A tryptophan on one of the target's helices is the most distinctive residue of this site, offering a broad aromatic face among threonines, aliphatic side chains and arginines. The target is a Clp R domain-containing protein from a Vulcanimicrobiota bacterium, possibly just one domain of it, and the binder is a 78-residue minibinder. All structures and binding effects here are computed, and only experiments could confirm them.

Target sequence: MTDSDQIRLGDDLLGVMRTAVTIAIWHGAEFVAPPHLLLALLTDSRVGPAIDPLVPRERIDKAAEDAAKKLPEVLEIPEGALPGDEQPPFARYDTLAFRSQDGERTLYLDAEAQRVFVEGARRAGEVYHAKHLVYGFTAEAVKERDLLDLFGSDPQGVAAAVDGL

Starting binder: SLNELLSRLTAGGERQEFHVSKSGFSEEEQYAANARVIEYLSNEQAERYIDVLENAGLGVAPEVIERLRRLLEEQKRQ

Computed backbone of the complex, before any changes:
Amino acid sequence: MTDSDQIRLGDDLLGVMRTAVTIAIWHGAEFVAPPHLLLALLTDSRVGPAIDPLVPRERIDKAAEDAAKKLPEVLEIPEGALPGDEQPPFARYDTLAFRSQDGERTLYLDAEAQRVFVEGARRAGEVYHAKHLVYGFTAEAVKERDLLDLFGSDPQGVAAAVDGL
Amino acid sequence: SLNELLSRLTAGGERQEFHVSKSGFSEEEQYAANARVIEYLSNEQAERYIDVLENAGLGVAPEVIERLRRLLEEQKRQ
Repeated sequence: MTDSDQIRLGDDLLGVMRTAVTIAIWHGAEFVAPPHLLLALLTDSRVGPAIDPLVPRERIDKAAEDAAKKLPEVLEIPEGALPGDEQPPFARYDTLAFRSQDGERTLYLDAEAQRVFVEGARRAGEVYHAKHLVYGFTAEAVKERDLLDLFGSDPQGVAAAVDGL
Repeated sequence: SLNELLSRLTAGGERQEFHVSKSGFSEEEQYAANARVIEYLSNEQAERYIDVLENAGLGVAPEVIERLRRLLEEQKRQ
């Protein structure tokens, strides 16, 4: 019995994730990358206005285009780790998957985007809100230069901007 | 571990999949969320964004798509 440890994805976060997938598809990407997540956060009604003055929009746009052109780093499931009856293509990666309603598309977060998402989940309480995804970003940005560049080099300022939300 | 953390999320099974569809969202909520996206993007980006919403099987109602296109046309006149 671990129901007290469950984390519900808030409606704001689900909206951000849906928007991020739409942005990735628009770029022709097969994976959702960190700049797609960040663009989606900028469109959130509470997070967006708080962080928009602090982040370099043109650099984020460029990164979203570039991410669609690269082979992403992903966390593949080790050989033999899947149950023998679960062989669909989208079960190939140890990452979150986003499946379209018609079943024609499955998009996975790339490895870096997943680390951001997971770190946001570690910082959430009972409900994972869009602001916690910002905290995931800022926590990972101190470790990763490419993420730090998306924030214009002040991840602490960006995190502080959402503290009150 | 990553799998342990993901299994605590209430979005479903061991491998989490998000549906784009209306689960938890009314058509008015779909419109409001996507209108904010349209208002944030440049006109050229917004056009491509709406095209994806319409054509990629994302579960957005045709009425919502029409409202978003009207919003973008209104934005272009400003």

Each variant is compared with its parent, the best design up to that point. Mutated residues always belong to the binder, and the residues they contact belong to the target.

## Arg15Tyr and Val52Phe

Arg15, in a loop, grazes the target's Thr95, while Val52 in helix 3 rests against Thr22, Ile25 and Trp26. Computed for Arg15Tyr with Val52Phe: much weaker binding, so the starting design remains the parent. The variant has no reliable placement on the target. A phenyl ring may be too bulky for the valine's niche, though either mutation could be responsible.

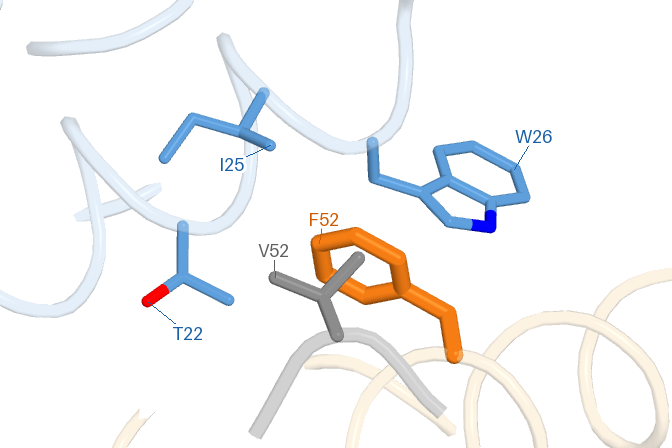
Val52Phe beside Thr22, Ile25 and Trp26, with the old side chain gray, the new one orange and target residues blue. Throughout, dashed lines are the polar contacts of just the one model drawn; the text counts only contacts that most of the models share.

## Tyr49Leu and Ala56Leu

Tyr49 in helix 3 covers the target's Thr19, Thr22 and Ile23, and Ala56, in the following loop, touches Ile25 and Arg105. According to the prediction, the variant binds far worse than the parent, and it is dropped. Its position on the target is uncertain. Leucine probably cannot cover the surface that tyrosine does, and extra bulk at 56 may contribute.

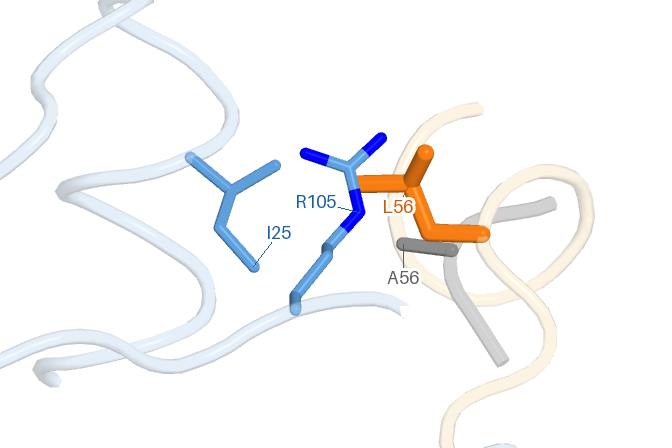
Ala56Leu near Ile25 and Arg105, overlaid on the parent's pose.

## Leu9Met and Val20Ile

Of these loop residues, Leu9 lies against the target's Ile7 and Phe117, and Val20 hydrogen-bonds to Arg18 through its backbone. The variant's predicted binding parallels that of the parent, which is retained. Met9 keeps Phe117 and trades Ile7 for the target's Leu9 and Ala121. Ile20 keeps the hydrogen bond and also contacts Arg18, Val21 and Phe98. Both positions seem to accept a similar hydrophobic side chain.

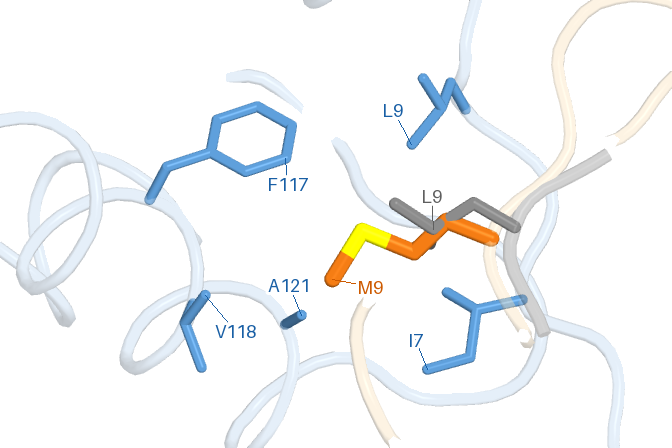
Leu9Met among the target's Ile7, Leu9, Phe117, Val118 and Ala121.

## Phe18Trp and Arg36Lys

The loop residue Phe18 nestles among the target's Leu9, Leu14 and Phe98, pairing its backbone with Ala97 and Arg99. Arg36 in helix 2 touches Ser45. Per the model, binding after both mutations moves sharply downward, and neither is kept. No dependable complex emerges. The larger indole may disturb both the hydrophobic fit and the backbone pairing, although the lysine is not tested separately.

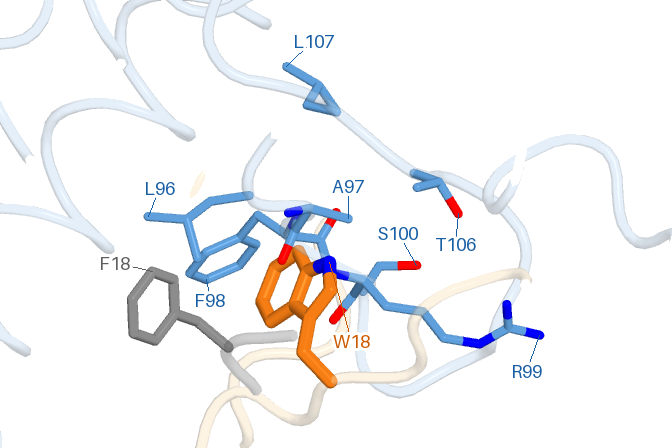
Phe18Trp near Leu96, Ala97, Phe98 and Arg99, overlaid on the parent's pose.

## Ala11Gln and Leu41Ala

Ala11 just brushes the target's Leu9, and Leu41, immediately after helix 2, leans on Trp26. Computed for this pair: far weaker binding, leaving the parent in place. The model cannot dock the variant convincingly. Alanine would cover less of the tryptophan, and glutamine would bring a polar group to a hydrophobic spot, so both are plausible causes.

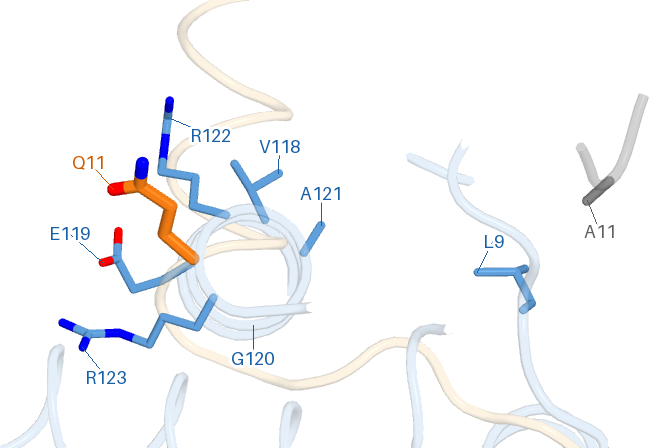
Ala11Gln with the target's Leu9, Val118, Ala121 and Arg122, overlaid on the parent's pose.

## Leu2Arg, Leu5Ile and Gln16Gly

In helix 1, Leu2 contacts the target's Gln114 and Val118, and Leu5 contacts Val118, Ala121 and Arg122. The loop residue Gln16 skims Leu96. According to the prediction, the variant binds better than the parent, and it becomes the new parent.

Arg2 lies against Leu75 and Val118, Ile5 keeps the leucine's partners, and Gly16 has no lasting contact. The binder also shifts, bringing its Arg15 to the target's Met1 and its Leu58 to Phe98. The gain may reflect this repositioning and cannot be assigned to one mutation.

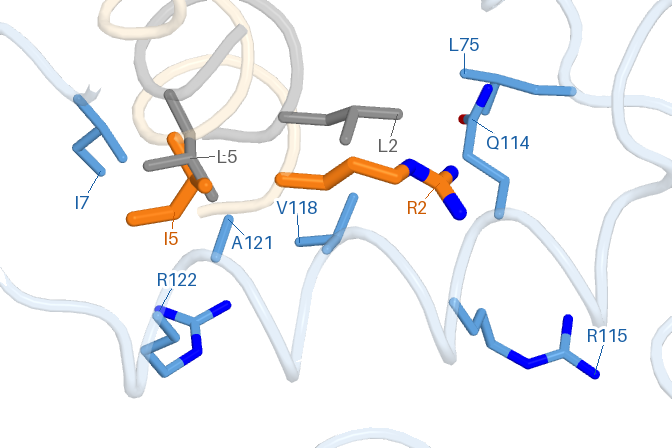
Leu2Arg and Leu5Ile near Leu75, Gln114, Val118, Ala121 and Arg122.

## Phe18Tyr and Leu53Tyr

Phe18 now sits against the target's Leu9 and Leu96, while Leu53 in helix 3 meets Thr22. In the model, the variant's binding underperforms the parent's by a wide margin, and it is set aside. Its binding mode is unresolved. Position 18 may lack room for even an added hydroxyl, or a ring at 53 may crowd the target's helix.

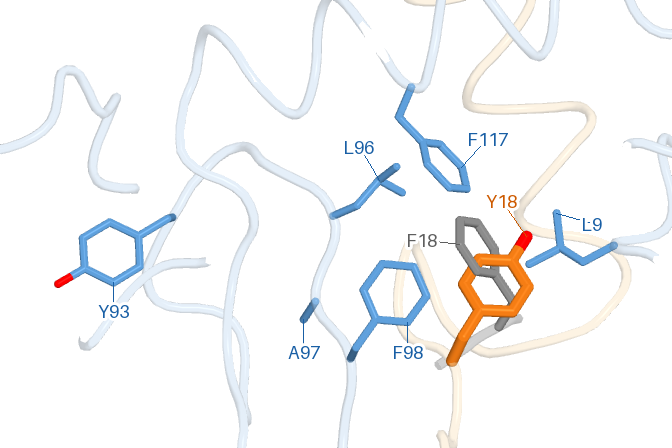
Phe18Tyr among the target's Leu9, Tyr93, Leu96, Phe98 and Phe117.

## Asn3Arg and Val37Ala

Asn3 in helix 1 makes glancing contact with the target's Pro78, and Val37 in helix 2 touches Thr19 and Thr43. Per the model, binding moves upward, and both mutations are carried forward.

Arg3 forms a salt bridge with Asp94. Ala37 retains only Thr43, but the binder's Tyr40 gains packing with Asp52, and its Tyr49 with Thr19 and Ile23. The charge pair may help, as may a smaller residue that lets the tyrosines settle closer.

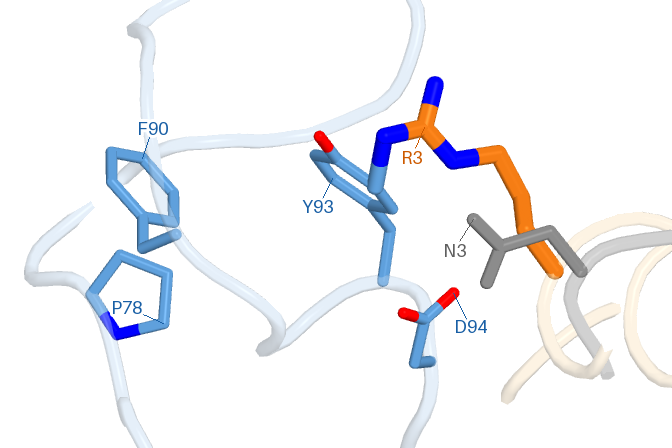
Asn3Arg near Pro78, Phe90, Tyr93 and Asp94.

## Tyr40Asn and Ala56Asp

Tyr40 in helix 2 fits among the target's Leu42, Thr43, Asp52 and Arg57, hydrogen-bonding to the last two. Ala56 still touches Ile25 and Arg105. Computed for the double mutant: much weaker binding, so the parent stands. No trustworthy pose is found. Asparagine lacks the tyrosine's ring and reach, a likely cause, though this variant alone cannot separate the mutations.

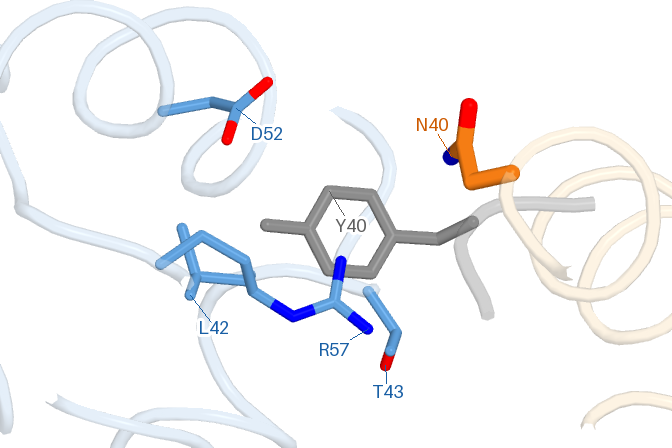
Tyr40Asn beside Leu42, Thr43, Asp52 and Arg57, overlaid on the parent's pose.

## Tyr40Glu and Gly59His

Tyr40, with its packing and hydrogen bonds around the target's Asp52 and Arg57, is changed along with Gly59, whose backbone bonds to Gln101. According to the prediction, the variant binds far worse than the parent, and it is discarded. Its placement is again unclear. Glutamate could pair with Arg57, but it has no ring and may repel Asp52. Histidine may also strain a loop shaped by glycine.

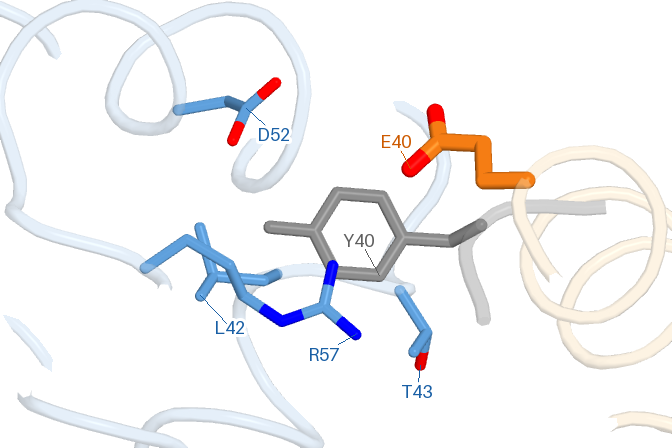
Tyr40Glu beside Leu42, Thr43, Asp52 and Arg57, overlaid on the parent's pose.

## Lys22Gln and Ala56Asp

Lys22, in a loop, has no persistent partner, and Ala56 lies by the target's Ile25 and Arg105. The variant's predicted binding outperforms the parent's, and it takes over as parent.

Asp56 keeps Ile25 and forms a salt bridge with Arg105, while Gln22 only grazes Arg18. The binder's Tyr49 trades Ile23 for Trp26, and its Leu58 gains Thr22. The salt bridge is the likeliest benefit, though it is not isolated. This also points to Tyr40Asn as the trouble in the earlier variant containing Asp56.

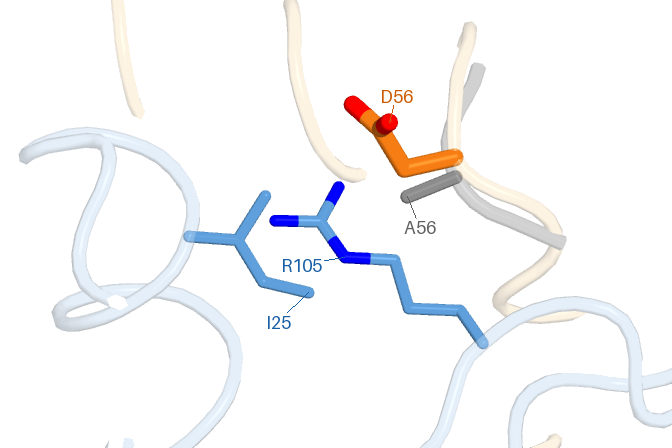
Ala56Asp beside Ile25 and Arg105.

## Ala37Met and Leu53Phe

Ala37 touches the target's Thr43, and Leu53 touches Thr22. Per the model, binding moves steeply downward, and the parent is kept. Met37 reaches Thr19, Ile23 and Thr43, and Phe53 stays on Thr22. Elsewhere, the binder's Glu17 loses packing with Arg99, Tyr40 loses packing with Asp52, and Gln45 loses a hydrogen bond to Asp61. The added bulk may prop the surfaces apart.

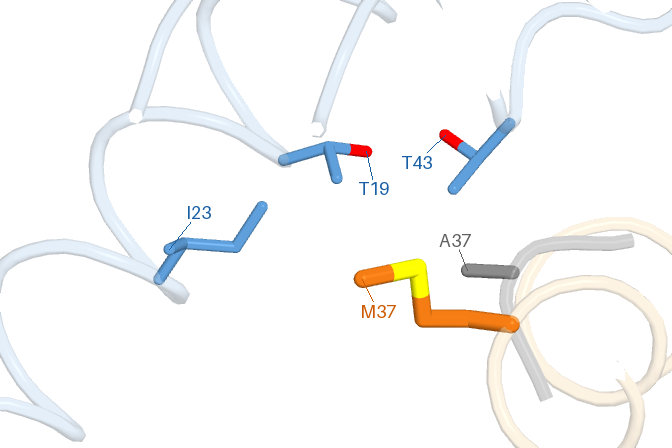
Ala37Met near Thr19, Ile23 and Thr43.

## Glu17Leu and Arg48Lys

The loop residue Glu17 forms a salt bridge with the target's Arg99, and Arg48 in helix 3 lies along Trp26. Computed for these mutations: essentially unaltered binding, and the parent stays. Leu17 contacts Ala97 and Arg99, perhaps making up for the salt bridge with nonpolar packing. Lys48 remains on Trp26, as expected of another long, positive side chain.

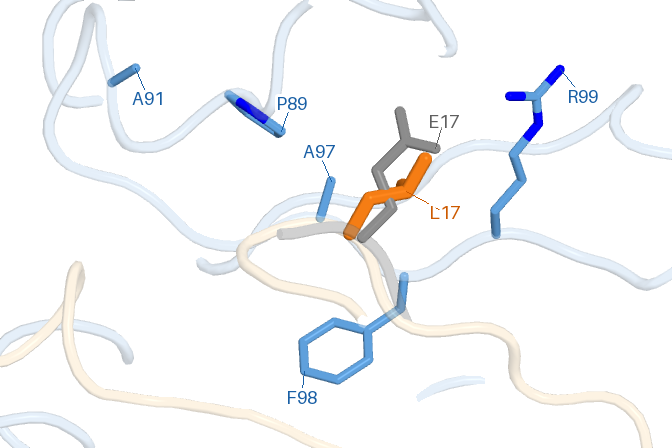
Glu17Leu near Ala97, Phe98 and Arg99.

## Gly16Asp, Ser21Pro and Gln45Met

Gly16 lightly touches the target's Leu96, and Ser21 meets Gln101. Gln45 in helix 3 rests on Trp26 and hydrogen-bonds to Arg57 and Asp61. According to the prediction, the variant binds far worse than the parent, and it is not pursued. It cannot be placed with confidence. Methionine cannot make the glutamine's hydrogen bonds, and either loop mutation could distort the backbone that pairs with the target's strand.

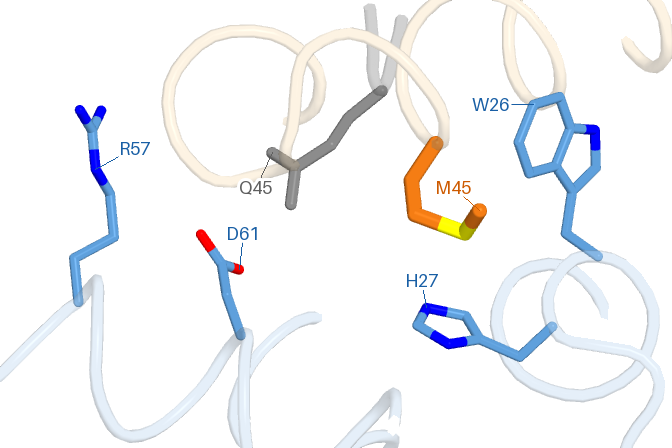
Gln45Met beside Trp26, His27, Arg57 and Asp61.

## Arg15Gln and Arg48Asp

Arg15 brushes the target's Gln6, and Arg48 flanks Trp26. The variant's modelled binding greatly underperforms the parent's, so neither mutation is adopted. Gln15 keeps the faint contact. Asp48 touches Trp26 and even hydrogen-bonds to it, but the binder's Tyr49 loses that ring. Since lysine appears tolerated at 48, a long cation probably suits the aromatic face better than a short acid.

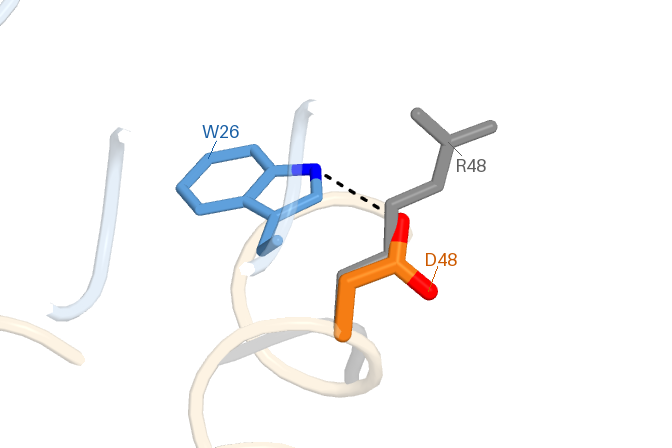
Arg48Asp beside Trp26.

## Arg8Asn and Val52Asp

Arg8 in helix 1 hydrogen-bonds to the backbone of the target's Asp5, and both contacts and pairs backbones with Ile7. Val52 sits against Thr22, Ile25 and Trp26. Per the model, binding moves far downward, leaving the parent unchanged. No credible arrangement results. Burying a charge in the valine's largely nonpolar niche is probably costly, and asparagine may fall short of Asp5.

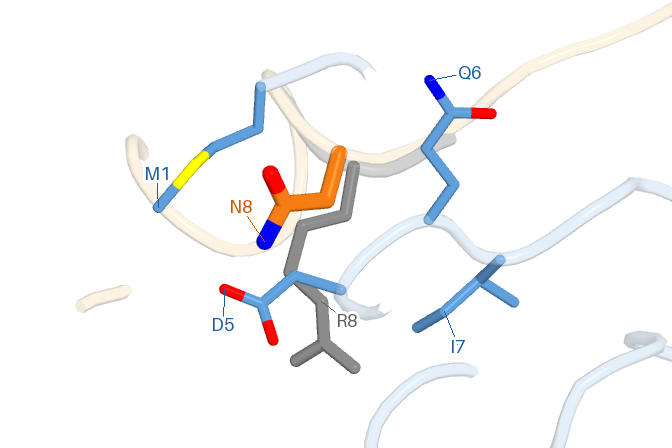
Arg8Asn near Met1, Asp5, Gln6 and Ile7.

## Ala11Val and Asp56Leu

Ala11 now contacts the target's Leu9 and Leu14, while Asp56 touches Ile25 and pairs with Arg105. Computed for this variant: weaker binding, so the parent is retained. Val11 keeps the alanine's partners. Leu56 touches Ile25 and Arg105 but cannot form the salt bridge, a likely reason for the decline. The binder's Leu53 and Leu58 also leave Thr22, and its gains at the target's Phe90 and Leu14 apparently do not compensate.

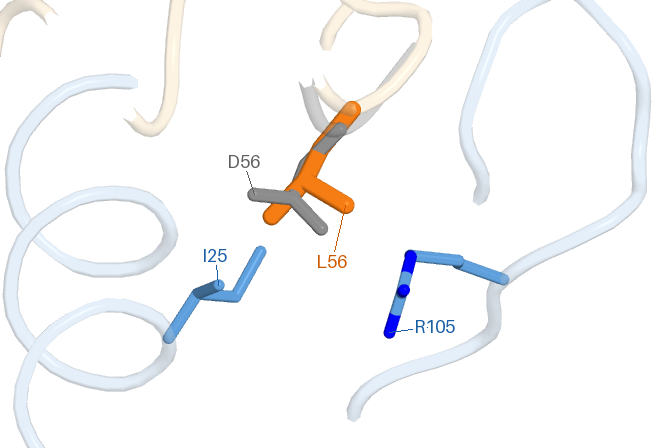
Asp56Leu beside Ile25 and Arg105.

## His19Gln, Gln45Tyr and Asp56Arg

The loop residue His19 lies against the target's Arg99. Gln45 touches Trp26 and bonds to Arg57 and Asp61, and Asp56 pairs with Arg105. According to the prediction, the variant binds far worse than the parent, and it is dropped.

Arg56 puts a positive charge next to Arg105, and Gln19 makes only faint contacts. Tyr45 stays on Trp26 but bonds to Glu65 instead, while the binder's Leu41 and Tyr49 lose the tryptophan. Charge repulsion and disturbed packing probably both contribute.

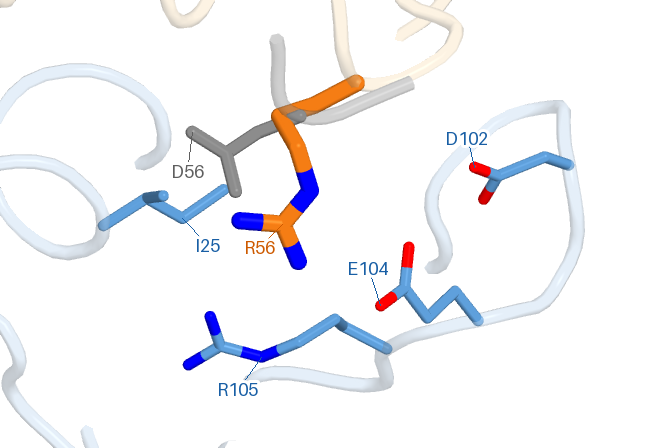
Asp56Arg near Ile25, Asp102, Glu104 and Arg105.

## The resulting design

The best design overall is the Lys22Gln and Ala56Asp variant, which also carries Leu2Arg, Asn3Arg, Leu5Ile, Gln16Gly and Val37Ala. It is predicted to bind far better than the starting design, with a confidently modelled interface. In this complex it is the binder's Arg2, rather than Arg3, that pairs with the target's Asp94.

Final binder: SRREILSRLTAGGERGEFHVSQSGFSEEEQYAANARAIEYLSNEQAERYIDVLENDGLGVAPEVIERLRRLLEEQKRQ

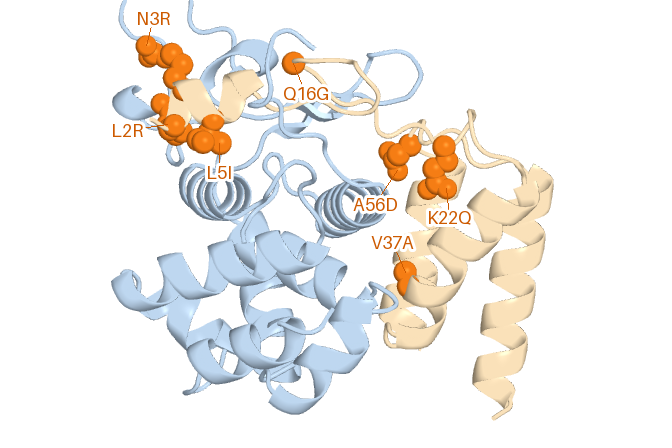
The final complex, with the target pale blue, the binder pale orange and side chains that differ from the start as orange spheres.

## What this target wants

Because the mutations come in groups, preferences at single positions are inferences. Around the target's Trp26, Ile25 and Thr22, the predictions favor close packing by the binder's Leu41, Tyr49, Val52 and Leu53, with arginine or lysine at 48. Nearby, they favor tyrosine at 40 and glutamine at 45 to hydrogen-bond with the target's Asp52, Arg57 and Asp61, and a small residue at 37.

Along the target's Ala97 to Arg99 strand, they favor backbone pairing with phenylalanine at binder position 18. Medium-sized hydrophobic residues suit positions 5, 9 and 20, facing the target's Val118, Phe117 and Phe98 respectively. Complementary charges look useful at the edges: aspartate at 56 for the target's Arg105, and arginine early in helix 1 for its Asp94.

The predictions argue against enlarging binder positions 18, 37, 52 and 53, placing acids at 48 or 52, replacing Tyr40 or Gln45, and putting leucine or a positive charge opposite the target's Arg105.